# A nanobody and the helices of a Saccharospirillum protein

Our target was a DUF2390 domain-containing protein from Saccharospirillum. The site we will look at lay mostly on helices, with a few loop residues alongside, and it mixed aromatic and aliphatic side chains with charges of both signs.

Here is the target sequence: MPETPVHTPTEKDRTTDLWSFALRCYSVEQTTLLGLQASARLHINDALFAAYARAHRVSVDAGRWQQVRTDRPRRLLLRVRRIRQRLQRSDPTRSRVLEWELDLERWDLARLASCLVGFDGDGGNNARMAAVLSEQCDLSADEVDGLLDRLLRSAQREPN

And here is the starting binder, a nanobody: QLQLQESGPGLVKPSETLSLTCTVSGGSVLTDRQYWGWIRQPPGKGLEWIGDIPIIYDPEYNPSLENRVTISVDTSKNQFSLKLSSVTAADTAVYYCARGNVSNYDPGGFDVRGQGTLVTVSS

Co-folded model of the target and the binder:
């Protein structure tokens, strides 16, 4: 019997929703996100994922999230990104590396989406995620907390 | 089918900011596989790439213009825009908004272009 009518999200639905959320955040906060990646070693996908979980009050499997943050697919994404960043736009291979990076970005967010597990009724997950992100980068937990609130607001902003 | 339409003032005074908007129809500006940009053609000259922006990467600009140019995206209106500050008569041109695909990411490698709008810089 199907359990996934219009009202029950599937893993594919959560992956698609997280990707759309991510693009909305980028469209408003691109300069901030790219700046913090460069200046403070922020891993943008982890920040977007945490903002998504906060916005939807969804708990996160901390063990699975730790695995995603440190495993071979994530390390490959980071290596490919570094390669793309060193290539001049005129280099004929840059478009191919960029396509590869985009595939890995989608895969990275899909793996993060698999870490979403249940309802976070009391918000205790929020502080833990901010602390985890703060340990990965040069932002304090308070700075991460403010960033996550900024990102979720940007993704929920009404059209002009 | 995807269509791009430029809009904005056709006359701009020297030293002011040229501001143009491109409205995207028949597709979404919110995409990871395309990038959005601007080219221009001054009178009697060839096409000049101004710059472009994907959603998830840094914008890139023509080095001759990069200190004066900003390209931005407004997903709520399905639009992207160009601002070129401190304009002079040399900035008089037909301006085109355009789309490219990341599979062909050369400067000016756009595959869809608007019909263009003339902007004159004059007192």
């Amino acid at each position: 019997m199907p359990e996934t009518p219009v009202h029950t999200p599937t893993e594919k639905d959560r992956t698609t929703d997280l990707w759309s959320f991510a693009l909305r955040c980028y469209s408003v906060e691109q300069t901030t996100l790219l700046g913090l990646q460069a200046s403070a070693r922020l891993h943008i996908n982890d920040a977007l994922f945490a903002a998504y979980a906060r916005a939807h009050r969804v708990s996160v499997d901390a063990g699975r999230w730790q695995q995603v943050r440190t495993d071979r697919p994530r390390r490959l994404l980071l290596r490919v990104r570094r390669i793309r960043q060193r290539l001049q736009r005129s280099d004929p291979t840059r478009s191919r590396v960029l396509e590869w990076e985009l595939d890995l970005e989608r895969w990275d967010l899909a793996r993060l989406a698999s870490c979403l597990v249940g309802f976070d009724g009391d918000g205790g997950n929020n502080a833990r995620m901010a602390a985890v992100l703060s340990e990965q980068c040069d932002l304090s937990a308070d700075e991460v907390d403010g960033l996550l609130d900024r990102l979720l607001r940007s993704a929920q902003r009404e059209p002009n | 089918q995807l269509q791009l339409q430029e809009s904005g003032p056709g006359l701009v005074k020297p030293s002011e900011t040229l501001s143009l908007t491109c409205t995207v129809s028949g597709g979404s500006v919110l995409t990871d596989r395309q990038y959005w940009g601007w080219i221009r053609q001054p009178p009697g000259k060839g096409l000049e790439w101004i710059g472009d922006i994907p959603i998830i990467y840094d914008p890139e600009y023509n080095p001759s213009l990069e200190n004066r140019v900003t390209i931005s995206v407004d997903t709520s209106k399905n639009q992207f825009s160009l601002k070129l500050s401190s304009v002079t008569a040399a900035d008089t041109a037909v301006y085109y908004c355009a789309r490219g695909n990341v599979s062909n990411y050369d400067p000016g490698g756009f595959d869809v272009r608007g019909q263009g709008t003339l902007v004159t810089v004059s007192s």

Residues are numbered sequentially along each chain, without an antibody numbering scheme. Keep in mind that every structure and binding effect I describe was computed, and none was measured. Each variant carried one substitution and was compared with the running best, initially the starting design.

## CDR1 and CDR3 around the target's Leu102

We begin with tyrosine in place of Arg33, in the binder's CDR1. The arginine lay against the target's Leu102 and formed a salt bridge with Asp103, although it also sat near the like charge of Arg106. The substitution was predicted to weaken binding. The variant could not be placed reliably on the target, so I have no new contacts to describe. Perhaps the salt bridge was worth more than any relief from repulsion.

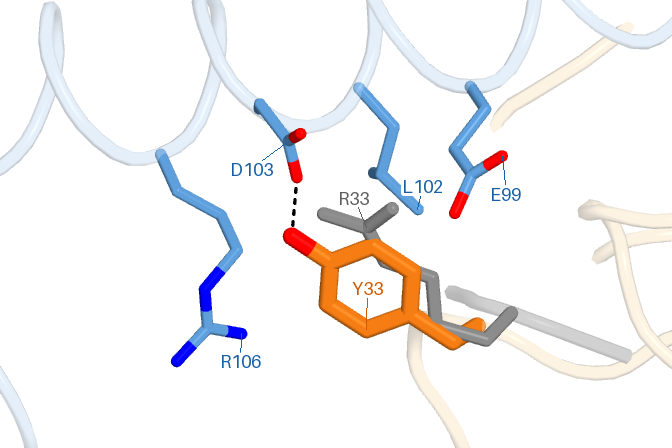
Tyrosine (orange) in place of the binder's Arg33 (gray), with target residues Glu99, Leu102, Asp103 and Arg106 in blue. Dashes in these pictures mark polar contacts in a single prediction; the text goes by what most predictions agree on, which may be fewer bonds.

Over in CDR3, consider isoleucine in place of Val102, which touched the target's Leu98 and Leu102. Against the running best, this kept predicted affinity at about baseline, and valine stayed. Isoleucine rested on the target's Glu99 and Leu102 and made a backbone hydrogen bond to Ser95. A slightly larger hydrophobic side chain apparently traded one set of contacts for a comparable one.

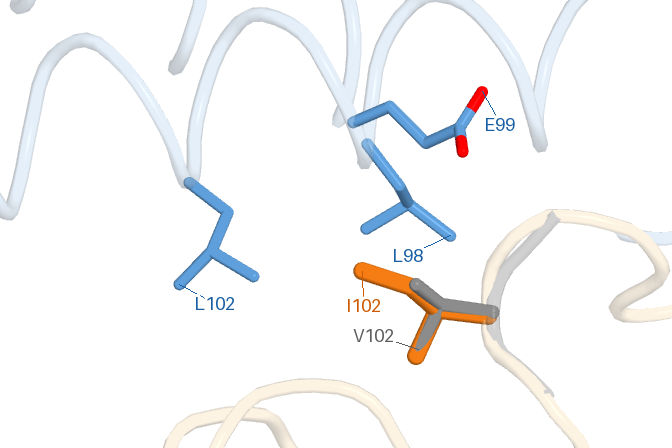
Isoleucine in place of the binder's Val102, beside target residues Leu98, Glu99 and Leu102.

The next variant had phenylalanine in place of Arg33, the binder's partner for the target's Leu102 and Asp103. The computed binding verdict was unfavorable, and no dependable bound structure emerged. A phenyl ring can cover a leucine, but like tyrosine it offers an aspartate no positive charge, which may explain why both fell short.

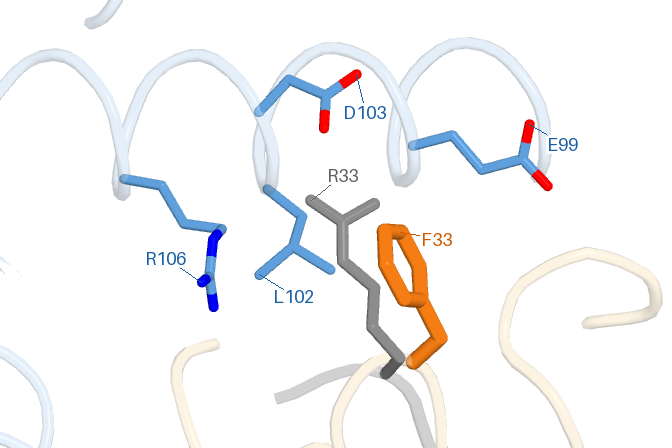
Phenylalanine in place of the binder's Arg33, with target residues Leu102, Asp103 and Arg106.

What about reversing the charge, with aspartate in place of Arg33? Remember that the arginine had both the target's Asp103 and its Arg106 for neighbours. This substitution weakened modelled binding and left the complex uncertain. An acid here would probably be repelled by the target's Asp103 and Glu99. All three replacements removed the positive charge, the simplest common explanation, and arginine was retained.

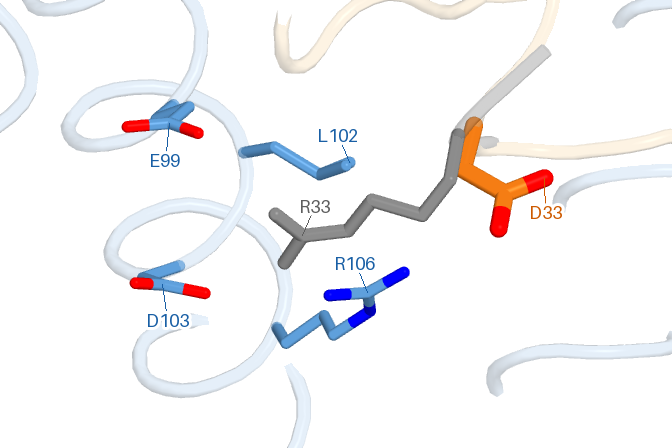
Aspartate in place of the binder's Arg33, near target residues Glu99, Asp103 and Arg106.

## CDR2, from the target's Trp19 to its Arg89

Now take alanine in place of Ile56, a CDR2 residue that nestled among the target's Trp19, Leu23 and Tyr26. Relative to the running best, this lowered predicted affinity. The variant's position on the target was unresolved, but a lone methyl group would presumably leave bare much of the hydrophobic patch that isoleucine had covered.

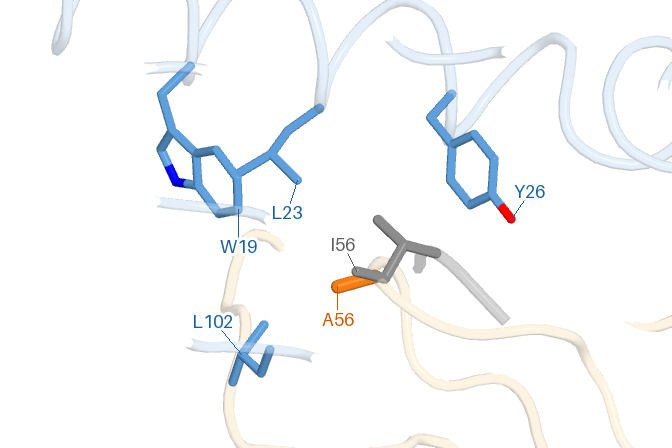
Alanine in place of the binder's Ile56, with target residues Trp19, Leu23, Tyr26 and Leu102.

Further along the binder came threonine in place of Glu60. The glutamate leaned on the target's Arg89 and formed salt bridges with both Arg89 and Arg94. Here the predicted verdict on binding was unfavorable, with no trustworthy arrangement to inspect. Threonine is short and neutral, so it likely gave up both charge pairs at once.

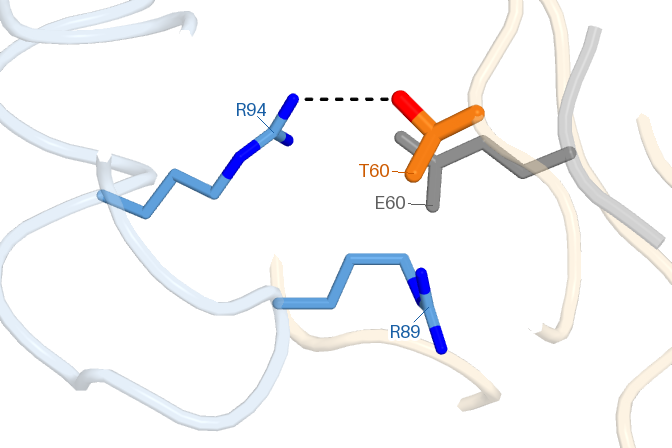
Threonine in place of the binder's Glu60, beside target residues Arg89 and Arg94.

## Along the target's helix from Ser95 to Arg106

Another variant put aspartate in place of Ser103, a CDR3 residue that only grazed the target's Ser95 and Glu99. The substitution was computed to weaken binding. Its bound geometry remained in doubt, though an acid beside the target's Glu99 may have been repelled, or may have disturbed a loop shape that serine supported.

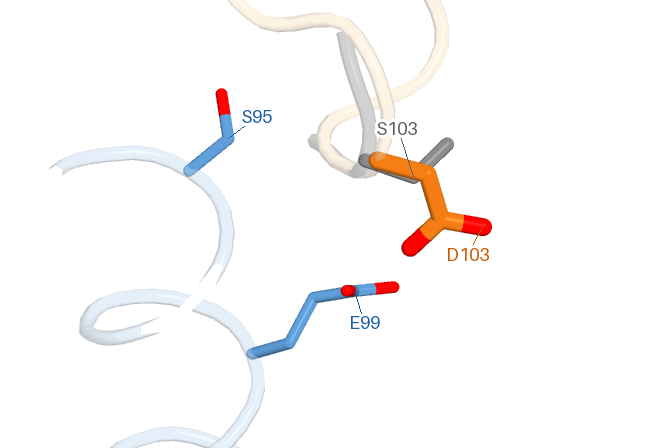
Aspartate in place of the binder's Ser103, overlaid on the earlier design's pose, with target residues Ser95 and Glu99.

Back in CDR1, we have serine in place of Asp32. This aspartate touched the target's Trp19 and paired with the charge of Arg106. With the running best as the baseline, serine lowered expected affinity. No convincing complex was obtained. Serine can hydrogen bond, but I suspect that could not make up for a salt bridge.

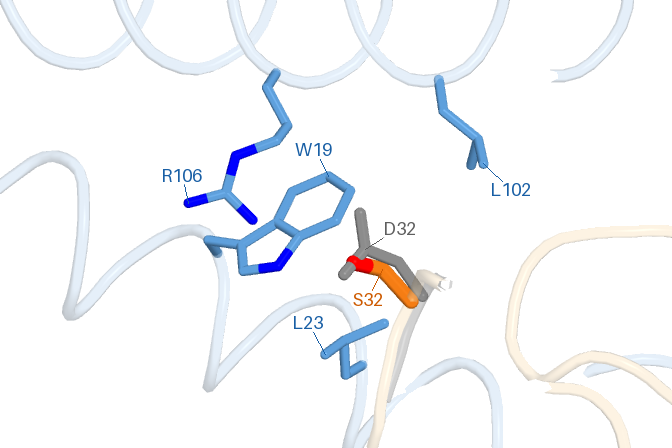
Serine in place of the binder's Asp32, with target residues Trp19, Leu23, Leu102 and Arg106.

Isoleucine in place of Asp32 offered a hydrophobic side chain to those same target partners, Trp19 and Arg106. The modelled binding verdict was unfavorable, again without a reliable placement. Since neither a polar nor a greasy replacement matched aspartate, its negative charge was probably what counted.

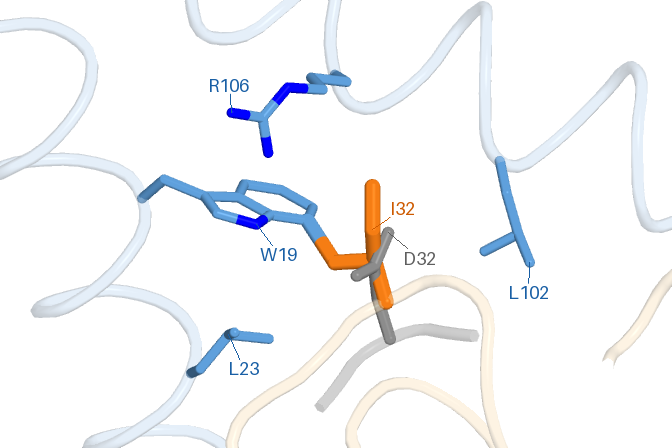
Isoleucine in place of the binder's Asp32, near target residues Trp19 and Arg106.

Then came methionine in place of Tyr57. This CDR2 tyrosine fitted against the target's Arg84, Leu98, Glu101 and Leu102, and made a backbone hydrogen bond to Gln30. Methionine was predicted to weaken binding, and its contacts could not be established. A flexible, slender chain plausibly filled that space less well than a broad, rigid ring. The starting design remained the running best.

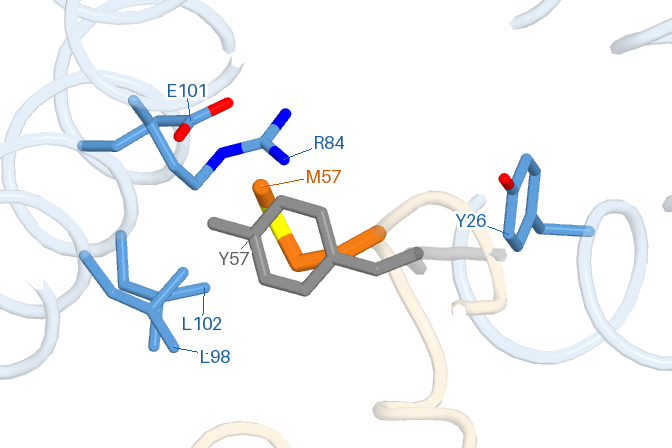
Methionine in place of the binder's Tyr57, among target residues Tyr26, Arg84, Leu98, Glu101 and Leu102.

## Binder loops near the target's Gln30 and Arg89

Let us turn to threonine in place of Pro54, in CDR2, where the proline made a backbone hydrogen bond to the target's Gln30. Compared with the running best, this raised predicted affinity, and it was carried forward. Threonine made the same hydrogen bond, so the contacts did not explain the gain. Removing proline's ring may have let the loop settle more comfortably.

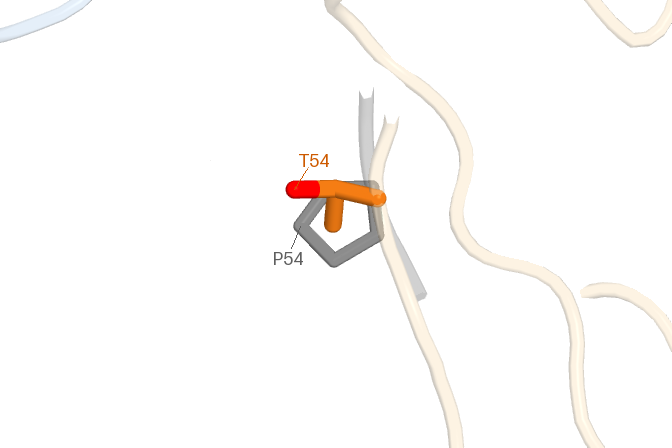
Threonine in place of the binder's Pro54, with no target residue near enough to be drawn.

On that background came serine in place of Asp106, a CDR3 residue in only glancing contact with the target's Arg89. The computed binding verdict was favorable, and Ser106 joined Thr54 in the running best. Serine was just as loosely engaged, leaving no clear structural reason. Notice that an acid near an arginine need not be making a useful salt bridge.

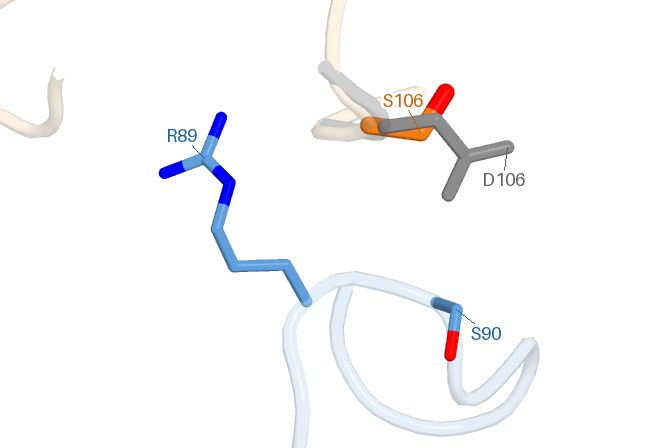
Serine in place of the binder's Asp106, beside target residues Arg89 and Ser90.

In the same loop, take glycine in place of Ser103, which still brushed the target's Ser95 and Glu99. This weakened modelled binding and was set aside. Glycine kept those faint contacts, but elsewhere the binder's Asp58, Val102 and Tyr105 lost their packing against the target's Leu34, Leu102 and Leu98, respectively. Taken with the aspartate result, this suggested that serine helped hold CDR3 in a useful shape.

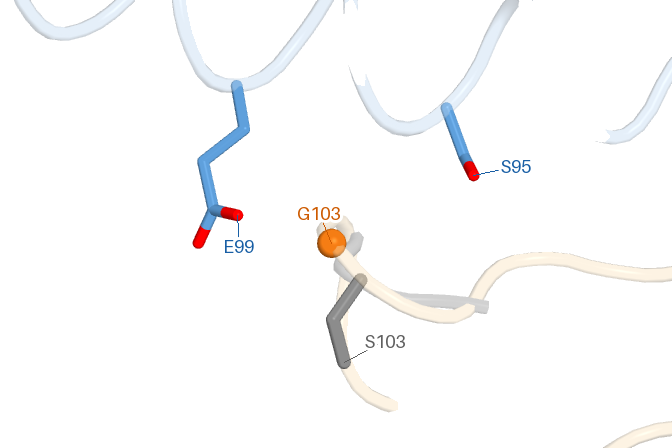
Glycine in place of the binder's Ser103, with target residues Ser95 and Glu99.

Now consider glycine in place of Asp58, a CDR2 residue that rested on the target's Leu34. Against the running best, this raised computed affinity, and Gly58 was kept. The glycine scarcely reached the target's Gln30 and Leu34. The binder's Tyr57 lost its backbone hydrogen bond to Gln30, while the binder's Leu30 gained contact with the target's Pro159. Removing a charge from beside a leucine may have helped, as may a small shift in how the nanobody sat.

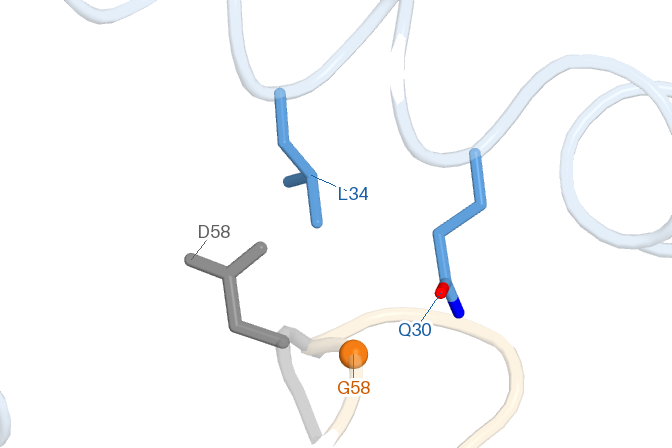
Glycine in place of the binder's Asp58, near target residues Gln30 and Leu34.

## Facing the target's Leu23 and Leu98

The following variant had asparagine in place of Leu30, in CDR1. By now this leucine lay against the target's Leu23, Arg24 and Pro159. The predicted binding verdict was strongly unfavorable, so leucine stayed. Asparagine merely skimmed the target's Leu23, Arg24 and Ser27, and the binder's Ile55 lost its packing against Ser27. A polar amide was probably a poor cover for this nonpolar stretch of surface.

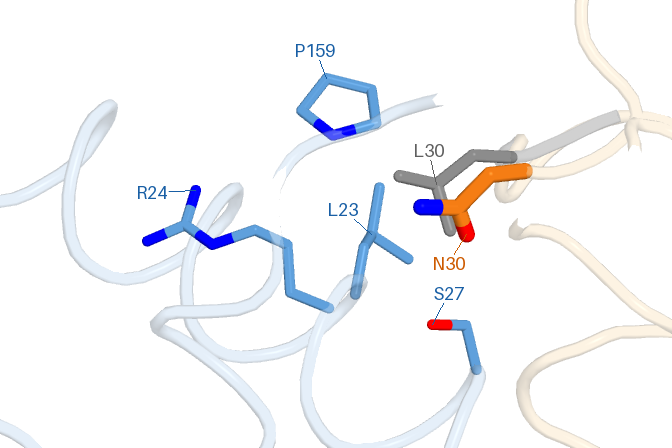
Asparagine in place of the binder's Leu30, with target residues Leu23, Arg24, Ser27 and Pro159.

In CDR3, we come to asparagine in place of Val102, which in the running best touched the target's Leu98. The substitution was predicted to weaken binding greatly. Asparagine still touched Leu98, and some contacts appeared, including a salt bridge from the binder's Arg33 to the target's Glu99. However, the binder's Tyr105 lost its backbone hydrogen bonds to the target's Arg89 and Ser95, and its Leu30 left the target's Pro159. Since isoleucine had been tolerated earlier, I infer that a hydrophobic side chain here helped seat CDR3.

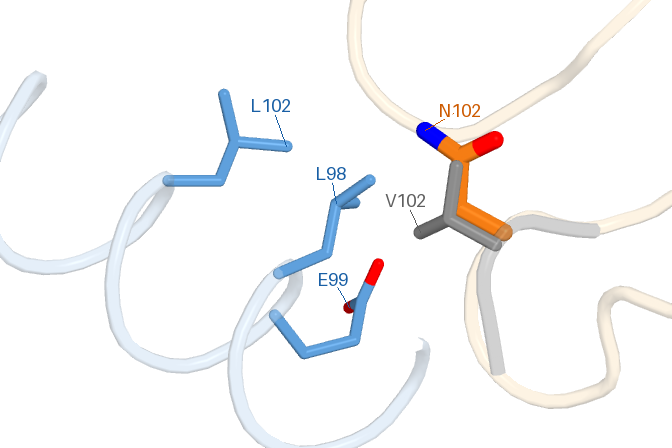
Asparagine in place of the binder's Val102, beside target residues Leu98, Glu99 and Leu102.

## The interface as a whole

The overall best design carried threonine in place of Pro54, glycine in place of Asp58 and serine in place of Asp106. Its predicted binding was far better than that of the starting design, and its interface was modelled with confidence.

Here is its sequence: QLQLQESGPGLVKPSETLSLTCTVSGGSVLTDRQYWGWIRQPPGKGLEWIGDITIIYGPEYNPSLENRVTISVDTSKNQFSLKLSSVTAADTAVYYCARGNVSNYSPGGFDVRGQGTLVTVSS

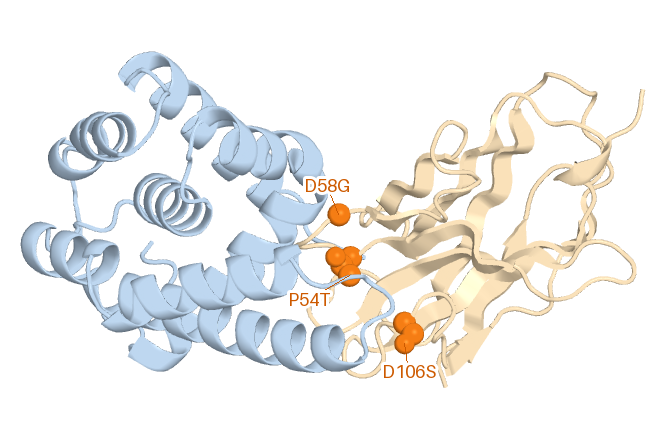
The whole final complex, with the target in pale blue, the binder in pale orange and the side chains that differ from the start as orange spheres.

So what did this target want from a binder? The predictions favored hydrophobic cover for its helices: the binder's Leu30 against the target's Leu23, Ile56 against Trp19, Leu23 and Tyr26, the Tyr57 ring against Leu98 and Leu102, and valine or isoleucine at binder position 102. They also favored matched charges, with the binder's Asp32 facing the target's Arg106, Arg33 facing Asp103, and Glu60 facing Arg89 and Arg94.

Around those anchors, they favored small, neutral binder residues, specifically Thr54, Gly58, Ser103 and Ser106. They argued against removing the paired charges, shrinking Ile56, giving up the ring of Tyr57, or putting aspartate or glycine at binder position 103. Above all, they favored keeping binder positions 30 and 102 hydrophobic, since polar asparagine there brought the largest predicted losses.